# The Tryptophan Face of an AraC-Type Effector-Binding Domain

## The site and the starting binder

The most distinctive feature of this site is a tryptophan carried on a target helix, with a second tryptophan on a neighbouring strand. The target is an AraC effector-binding domain-containing protein from *Paenibacillus*, and the sequence shown may be one domain of it. The binder is a minibinder of 88 residues. All structures and outcomes below are computed predictions; no assay has tested them.

Target sequence: MTVLTDFVQTRICEMDDIALVGFTGEGLEQENALFDQLNARSNEVANKKNDYEYMVIEGNPPTLVVAVEVAENGAVPEGMVSYTIPQGSYVVFSFESRFIGDFWAHVCTPENQAAYKIDLSKPRFEIFTKELQAQKRIEWYIPVR

Starting binder: SKKFNNRYKLTGLFFEIAIKLYRIEAFLDQLEEILDQMDPNDPEVRMLKFILKQIKEEFEELKEEILEEMKEIYEEELEELEEEEEEQ

A model of the two together, with the target as the first chain:
């Protein structure tokens, strides 16, 4: 039997603003198309801070930002947008990718949202890194009060 | 593709689907709590409780089916990606 605490690690992360440049879409079904655009054009972003990719869900109704981190806000290539993930406290859920279904079924519940003081009025995001991919792990950053 | 395999690119959509399912569940539970505080001998209250019970049962079945289908889609994509990596 797998329970939440057995397969998922959690930590509270205090984060500074994260400056992003990339693509946005109003429909969540556009997720793959936005990543295709980023993969094709991310080399146009001159001031990248790292080799990570970010997928942000923000607003109501929710919209997507798929982007790379930049060292500072600057020139934005044609057709791209800038976005800043606001500084604040985030709960990070870390788990092996094979447990993603258990994450949706058992971690995202109203009980756990209350227990962690999750605040979905603020942006939530996933960071994709080569290290996480090599470890076959997923990490979700979810704002907390 | 370039940096990260595609199996992780749909997790945003599925996360938001799960969140919406749980929001609806929370509203249904809240409505039940309100009705539980009303006069249980009022025929209108009893009818509303019955209707709500039917809605909650149908929603629970829908939620379970959706969450299971999302899990199956991801597991199938993960298996395909692992097989491609082994062949290369």
């Amino acid at each position: 039997m797998t329970v939440l605490t057995d397969f998922v690690q959690t930590r509270i992360c205090e984060m500074d603003d994260i400056a992003l440049v990339g693509f946005t879409g109003e429909g969540l079904e556009q997720e793959n198309a936005l990543f295709d655009q980023l993969n094709a054009r991310s080399n146009e972003v001159a001031n990248k801070k790292n080799d990570y990719e970010y997928m942000v869900i923000e607003g109501n109704p929710p919209t997507l930002v798929v982007a790379v981190e930049v060292a500072e806000n600057g020139a934005v290539p044609e057709g791209m947008v800038s976005y800043t993930i606001p500084q604040g406290s985030y709960v990070v859920f870390s788990f092996e990718s094979r447990f993603i279904g258990d994450f949706w079924a058992h971690v995202c519940t109203p009980e756990n949202q209350a227990a962690y003081k999750i605040d979905l009025s603020k942006p939530r995001f996933e960071i994709f890194t080569k290290e996480l991919q090599a470890q076959k792990r997923i990490e979700w950053y979810i704002p907390v009060r | 593709s370039k940096k990260f395999n595609n199996r992780y690119k749909l997790t945003g959509l599925f996360f938001e689907i799960a969140i919406k399912l749980y929001r609806i569940e929370a509203f249904l539970d809240q409505l039940e709590e309100i009705l539980d505080q009303m006069d249980p001998n009022d025929p209108e209250v009893r009818m509303l409780k019955f209707i709500l019970k039917q809605i909650k049962e149908e929603f629970e079945e829908l939620k379970e089916e959706i969450l299971e289908e999302m899990k199956e889609i991801y597991e199938e994509e993960l298996e395909e990606l692992e097989e491609e990596e082994e062949e290369q």

The helical tryptophan is Trp104, and the strand tryptophan is Trp140. Around them lie target residues Ile100, Cys108, Ile118 and Ile142, which make a largely hydrophobic surface. Charge frames it: Glu31 sits on one target helix, and Arg124 on a strand. The starting binder meets this surface with an N-terminal loop, a first helix beginning near Thr11, and a second helix whose contacts begin at Leu67. Each trial changes the best design so far, called the current lead.

## The outer part of helix 1 and the approach to Glu31

Trial 1 makes three changes to the starting design: Tyr22Phe, Glu25Asn and Leu67Phe. The modelled interface holds level, so the starting design remains the current lead. Tyr22, on helix 1, uses its side chain to hydrogen-bond to the backbone of target Trp104 and Ala105. Phe22 gives up those bonds and lies against Cys108, Gln113 and Ile118. Residue 25 makes only slight contact in either form. On helix 2, Phe67 adds Trp104 and Cys108 to the Ala105 contact of Leu67. The binder also shifts, and binder Glu82 loses its salt bridge with Lys136. Gains and losses plausibly offset one another.

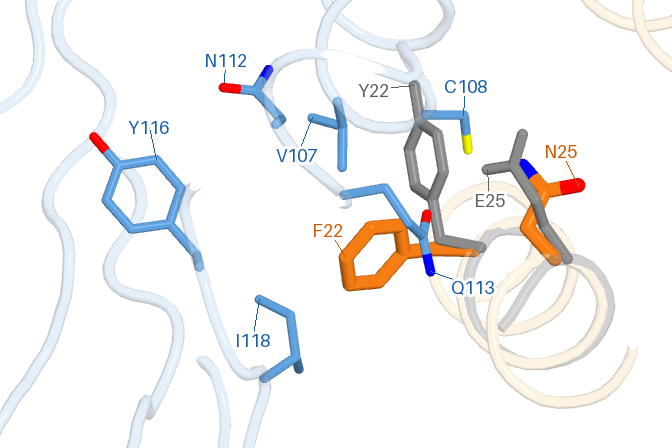
Binder changes Tyr22Phe and Glu25Asn, with old side chains in gray, new ones in orange, and target residues including Val107, Cys108 and Gln113 in blue. In every panel, a dashed line is a polar contact in that particular model; the text goes by what most predictions agree on, which may be fewer bonds.

Trial 2 combines Leu10Ile, in the binder's loop, with Glu25Lys on helix 1. The modelled interface deteriorates sharply, and the model no longer settles on a reliable placement; the current lead stands. Leu10 holds target Glu31 through a backbone hydrogen bond, while Glu25 only grazes Pro110. Isoleucine could in principle keep the backbone bond, so the contacts do not explain the size of the fall, nor do they show which change matters more.

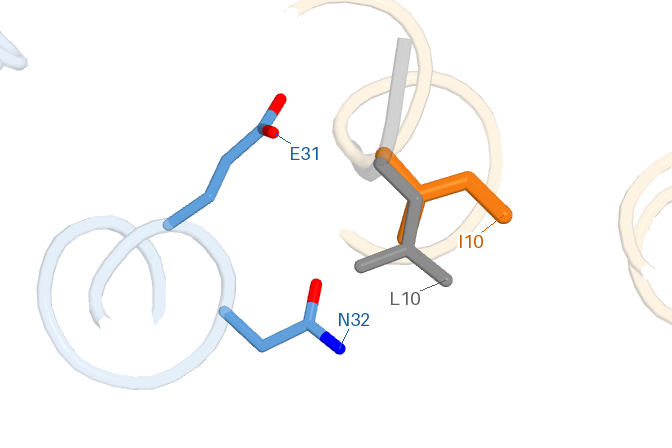
The change Leu10Ile near target residues Glu31 and Asn32.

## The first turns of helix 1

Trial 3 brings together Phe15Met, Ala18Gly and Leu67Phe. The modelled interface improves, and all three changes pass into the current lead. Phe15 rests against target Phe103, Cys108, Arg124, Trp140 and Ile142. Met15 keeps Arg124 and Trp140, adds Ile57 and drops the rest. Gly18 has only light contact with Trp104, where Ala18 packed closely, but Phe67 now reaches Trp104 as well as Ala105. The binder shifts again, and Phe14 gains a backbone hydrogen bond to Trp104. Slimmer residues at 15 and 18 may leave more room beside the tryptophans, though the trial cannot separate the three changes.

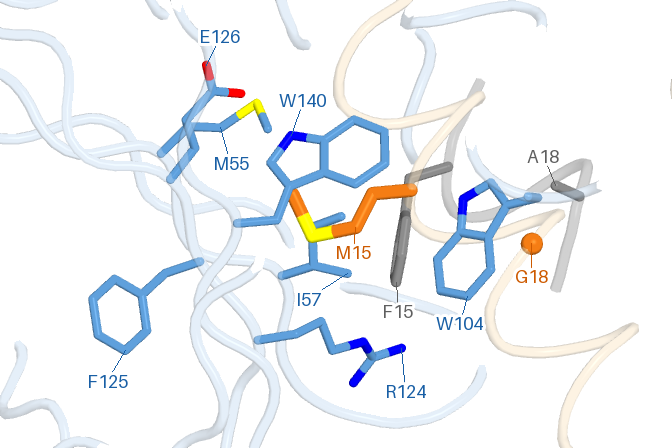
The changes Phe15Met and Ala18Gly beside target residues Ile57, Trp104, Arg124 and Trp140.

Trial 4 introduces Gly12Lys, Leu13Phe and Glu25Asp, all on helix 1. The modelled interface deteriorates sharply, without a dependable pose, and none of the changes is kept. Gly12 makes a backbone hydrogen bond to target Glu31, and Leu13 lightly touches Leu28 and Glu31. Lysine's charge should suit Glu31, so charge alone offers no explanation. Added bulk at 12 and 13 is a more likely problem, although Glu25Asp changes at the same time.

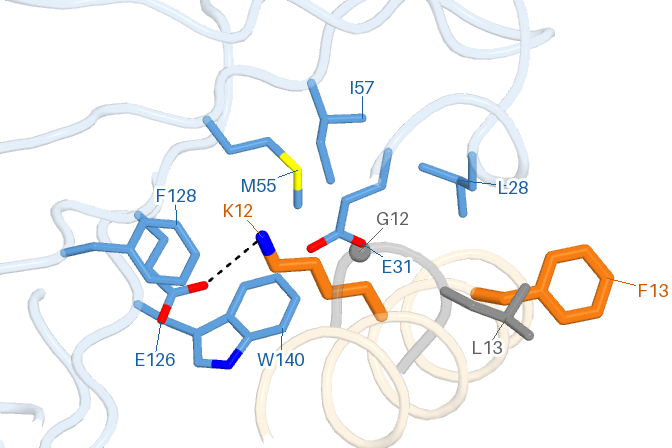
The changes Gly12Lys and Leu13Phe near target residues Leu28, Glu31 and Ile57.

Trial 5 tests Lys2Gln in the loop with Ile19Val on helix 1. Once more the modelled interface deteriorates sharply, and the predicted placement becomes unreliable, so the current lead is unchanged. Lys2 has no lasting contact with the target. Ile19, by contrast, sits among target Trp104, Ile118, Leu120, Arg124 and Ile142. Valine is smaller and may fill this hydrophobic patch less well, but the pairing leaves that unproven.

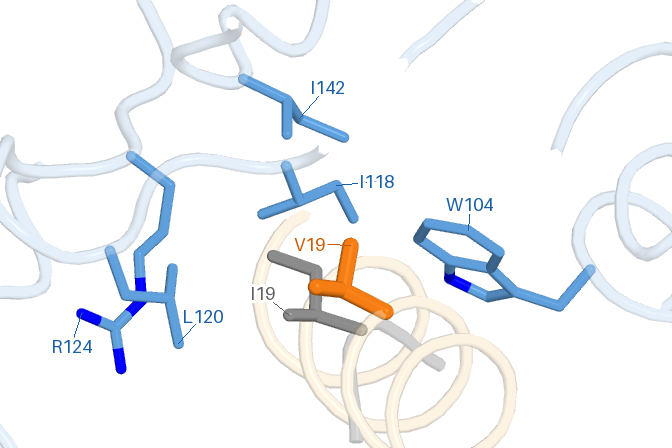
The change Ile19Val, placed in the earlier design's pose, among target residues Trp104, Ile118, Leu120, Arg124 and Ile142.

## From Gln113 back to Trp140

Trial 6 pairs Tyr22Phe with Asp29Asn, both on helix 1. The modelled interface improves, and both changes join the current lead. Tyr22 has been using its side chain to hydrogen-bond to the backbone of target Asn112, Gln113 and Tyr116. Phe22 cannot make those bonds, yet it keeps its own backbone bond to Gln113, stays against Trp104, Cys108 and Ile118, and adds Val107. Asp29 had no stable partner; Asn29 hydrogen-bonds to Gln113, which Glu25 and Ala26 now also touch. The aromatic ring at 22 may matter more than its hydroxyl, but Asn29 could equally account for the gain.

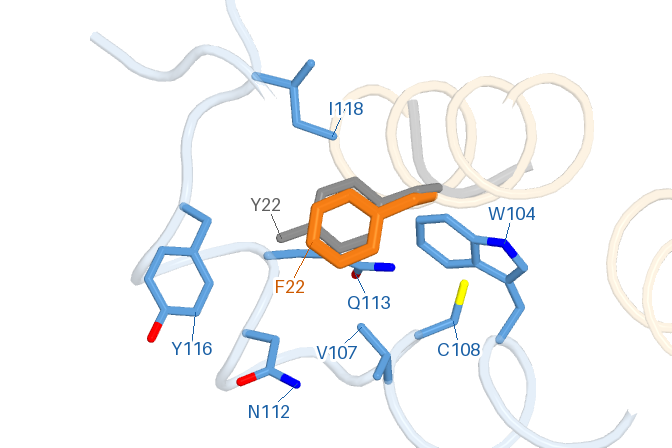
The change Tyr22Phe among target residues Trp104, Val107, Cys108, Asn112 and Gln113.

Trial 7 applies Leu10Gly, Phe14Leu and Glu25Asn. The modelled interface deteriorates, and the current lead carries on without them. Leu14 retains target Ile100 and the backbone hydrogen bond to Trp104 but loses Trp140. Asn25 keeps the hydrogen bond to Gln113 that Glu25 made. Position 10 only brushes Glu31 before and after, yet its neighbour Thr11 loses a backbone hydrogen bond to Glu31, and Met15 loses Ile57. Glycine is flexible and may loosen the loop here, though the other changes could contribute.

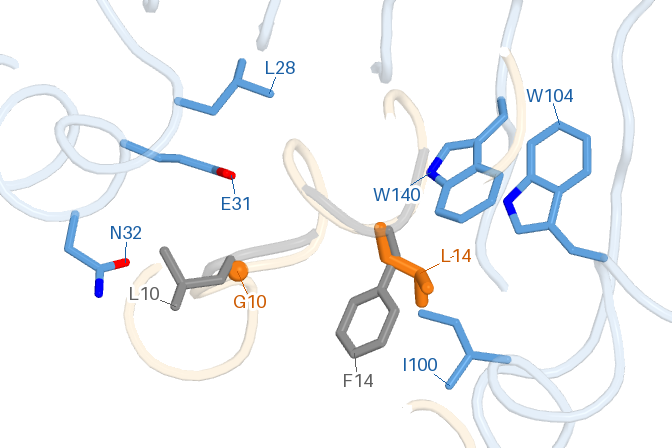
The changes Phe14Leu and Leu10Gly near target residues Glu31, Ile100, Trp104 and Trp140.

Trial 8 joins Met15Trp to Ile19Val on helix 1. The modelled interface deteriorates sharply and its pose cannot be trusted; the current lead keeps Met15 and Ile19. Met15 lies against target Ile57, Arg124, Phe125 and Trp140, while Ile19 fills the neighbouring patch around Trp104 and Ile142. Tryptophan is much larger than methionine and may be too bulky at 15, while valine again removes volume at 19. The two effects cannot be told apart.

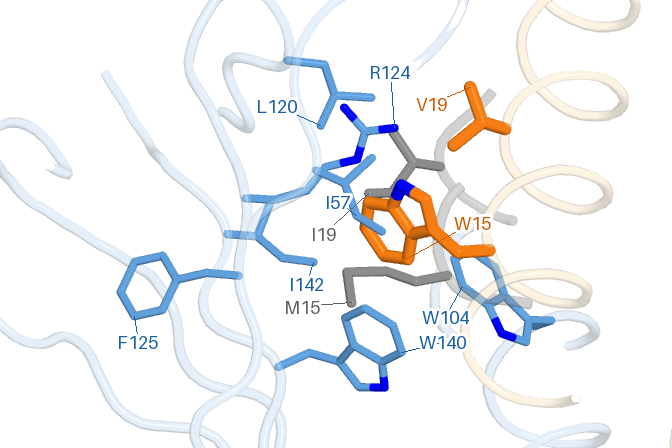
The changes Met15Trp and Ile19Val near target residues Ile57, Trp104, Arg124 and Trp140.

## Loop and helices together

Trial 9 makes the changes Tyr8Asp and Lys9Ala in the loop and Phe22Tyr on helix 1. The modelled interface deteriorates sharply, leaving no trustworthy pose, and the current lead is retained. Tyr8 lightly touches target Glu31, Lys9 lies against Asn32, and Phe22 covers the surface from Trp104 to Ile118. Aspartate at 8 would bring a negative charge towards Glu31, a plausible source of repulsion. Restoring the tyrosine hydroxyl at 22 may also matter, but nothing here isolates it.

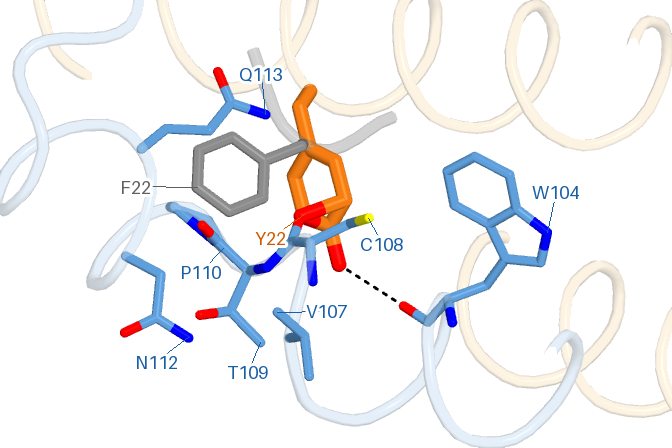
The change Phe22Tyr near target residues Trp104, Val107, Cys108 and Gln113.

Trial 10 sets Phe14Leu beside Ile19Leu, both on helix 1. The modelled interface improves, and the two leucines enter the current lead. Leu14 keeps target Ile100, Trp140 and the backbone hydrogen bond to Trp104, and now also packs against the Trp104 side chain. Leu19 holds Trp104, Ile118, Arg124 and Ile142, giving up only Leu120. Elsewhere, the Tyr8 side chain hydrogen-bonds to the backbone of Ser97, and Arg7 reaches Phe35. Leucine preserves the volume of isoleucine at 19, which may help keep the patch filled; the share due to each leucine is unknown.

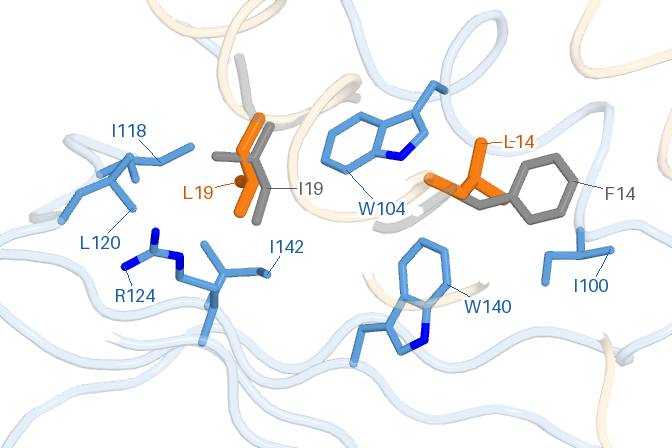
The changes Ile19Leu and Phe14Leu among target residues Ile100, Trp104, Ile118, Trp140 and Ile142.

Trial 11 changes both helices, with Glu25Asn and Tyr74Ile. The modelled interface deteriorates, and neither change is kept. Asn25 retains its contacts with target Gln113 and even adds a side-chain hydrogen bond to the backbone of Cys108. Ile74 exchanges Gly101 for Ser97 while staying on Ile100. Farther away, Lys3 loses its bond to the backbone of Asp51, and Phe4 loses Gln133. The contacts at the changed positions do not explain the decline.

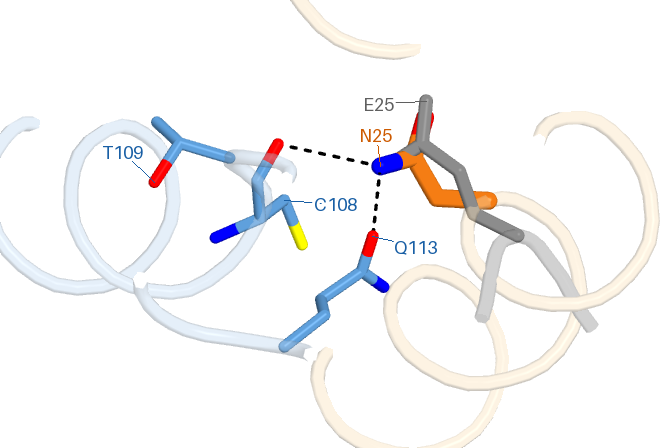
The change Glu25Asn near target residues Cys108, Thr109 and Gln113.

Trial 12 combines Leu14Phe, Met15Phe and Phe67Leu. The modelled interface deteriorates sharply, although its contacts can still be read, and the current lead stays as it is. Phe14 keeps target Trp104 but loses Ile100, Trp140 and the backbone hydrogen bond. Phe15 gains Phe103, Trp104 and Cys108 at the cost of Ile57. Leu67 loses Cys108, and Leu19 loses Trp104. Two bulky rings side by side may crowd the tryptophans; more contacts at position 15 evidently do not compensate.

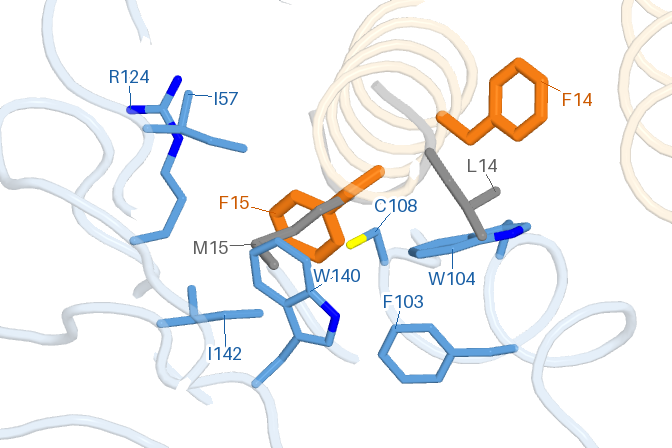
The changes Met15Phe and Leu14Phe among target residues Phe103, Trp104, Cys108, Arg124 and Trp140.

## Charged partners and the loop's edge

Trial 13 places Glu16Phe on helix 1 and Phe67Met on helix 2. The modelled interface deteriorates sharply, and no stable placement emerges, so the current lead remains. Glu16 forms a salt bridge with target Arg124 and packs against Leu28, Ile57 and Pro62. Phenylalanine is uncharged and cannot replace that salt bridge, a likely part of the loss. Phe67 covers Trp104, Ala105 and Cys108, so its replacement by methionine may contribute too.

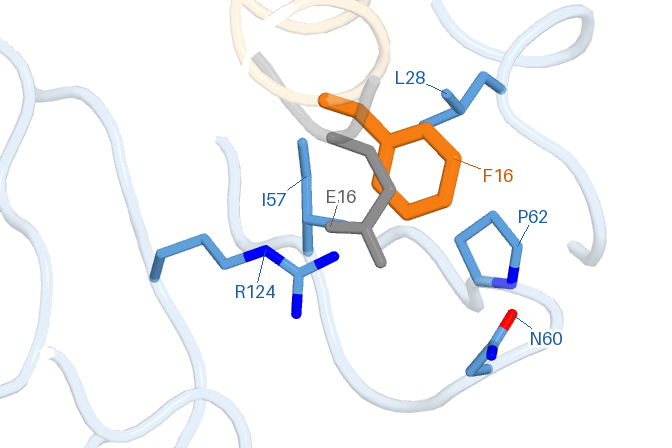
The change Glu16Phe near target residues Leu28, Ile57, Pro62 and Arg124.

Trial 14 tries Leu14Trp with Gly18Glu on helix 1. The modelled interface deteriorates sharply and the binder's position becomes uncertain; both changes are dropped. Leu14 nestles against target Ile100, Trp104 and Trp140, while Gly18 passes close to Trp104 with little contact. Both replacements are considerably larger than the residues they displace, so crowding near Trp104 is a reasonable inference, with no way to apportion it.

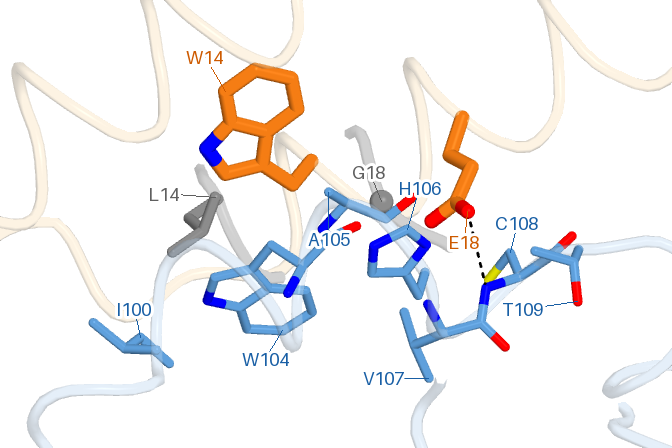
The changes Leu14Trp and Gly18Glu near target residues Ile100, Trp104, Ala105 and Cys108.

Trial 15 reverses two charges, with Arg7Glu in the loop and Glu16Arg on helix 1. The modelled interface deteriorates sharply, its pose too doubtful to interpret, and the current lead is untouched. Arg7 forms a salt bridge with target Glu31, hydrogen-bonds to Asn32 and packs on Phe35 and Phe128. Glu16 pairs with Arg124. Each change sets like charges against each other, which probably costs the interface, though the two sites are not tested separately.

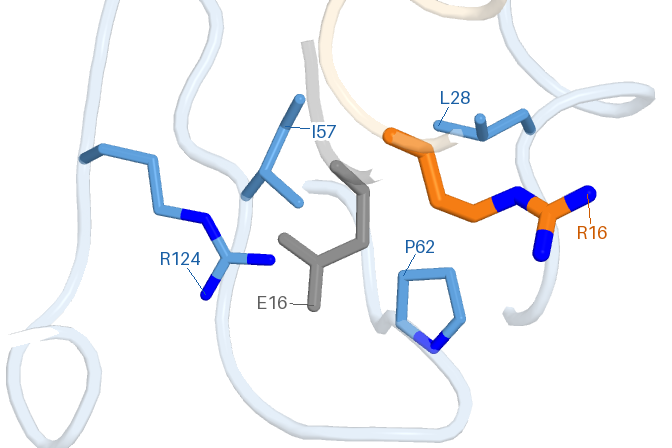
The change Glu16Arg near target residues Leu28, Ile57, Pro62 and Arg124.

Trial 16 alters the start of the loop with Ser1Met and Phe4Met. The modelled interface deteriorates, and the current lead is kept. Position 1 touches target Asn39 only lightly in either form. Phe4 spreads over Glu53, Phe128, Thr129, Lys130 and Gln133, whereas Met4 keeps only Glu53. Lys3 also loses its bond to the backbone of Asp51. Methionine lacks the aromatic ring that may anchor this edge, a reading that fits the local losses.

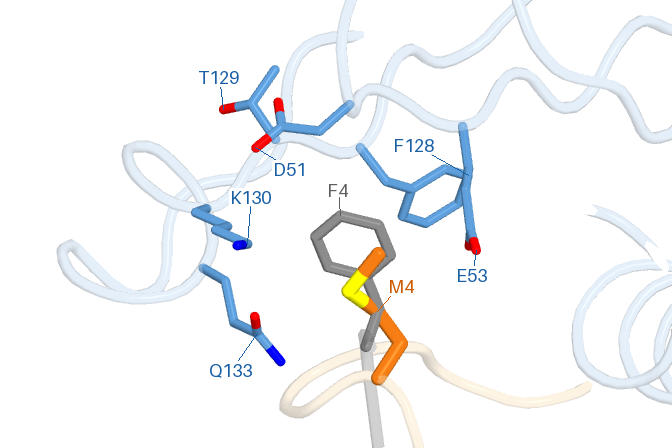
The change Phe4Met near target residues Glu53, Phe128, Lys130 and Gln133.

## The assembled interface

The overall best is the design from trial 10. It carries Phe14Leu, Phe15Met, Ala18Gly, Ile19Leu, Tyr22Phe, Asp29Asn and Leu67Phe, and its modelled interface improves greatly on the starting design.

Final binder: SKKFNNRYKLTGLLMEIGLKLFRIEAFLNQLEEILDQMDPNDPEVRMLKFILKQIKEEFEELKEEIFEEMKEIYEEELEELEEEEEEQ

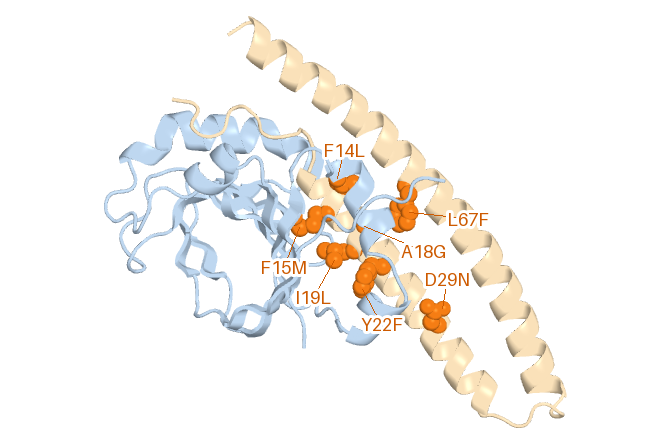
The whole final complex, with the target in pale blue, the binder in pale orange, and side chains that differ from the starting design as orange spheres.

## What this target wants from a binder

The predictions favor a hydrophobic core on helix 1 facing target Trp104 and Trp140. Leucine at 14 and 19 and methionine at 15 serve it in the final design. Phenylalanine or tryptophan at 14 and 15, and valine at 19, appear in sharp declines, always alongside other changes. Leu14 itself also appears in a trial that deteriorates, so its benefit depends on context or on its companions.

Phenylalanine is favored at 22 and 67, where it covers the surface near Cys108, and asparagine at 29 offers a polar partner for Gln113. Glu25 is best left alone: none of its replacements appears in a trial that improves, though none is tested by itself.

Charge should complement the target, with Arg7 facing Glu31 and Glu16 facing Arg124. Both replacements of Glu16 accompany sharp declines. An aromatic residue at 4 appears to suit the loop's outer edge, and small glycines at 12 and 18 seem prudent. The predictions advise against extra bulk beside the tryptophans, negative charge near Glu31, and changes to Leu10, whose two replacements both coincide with losses.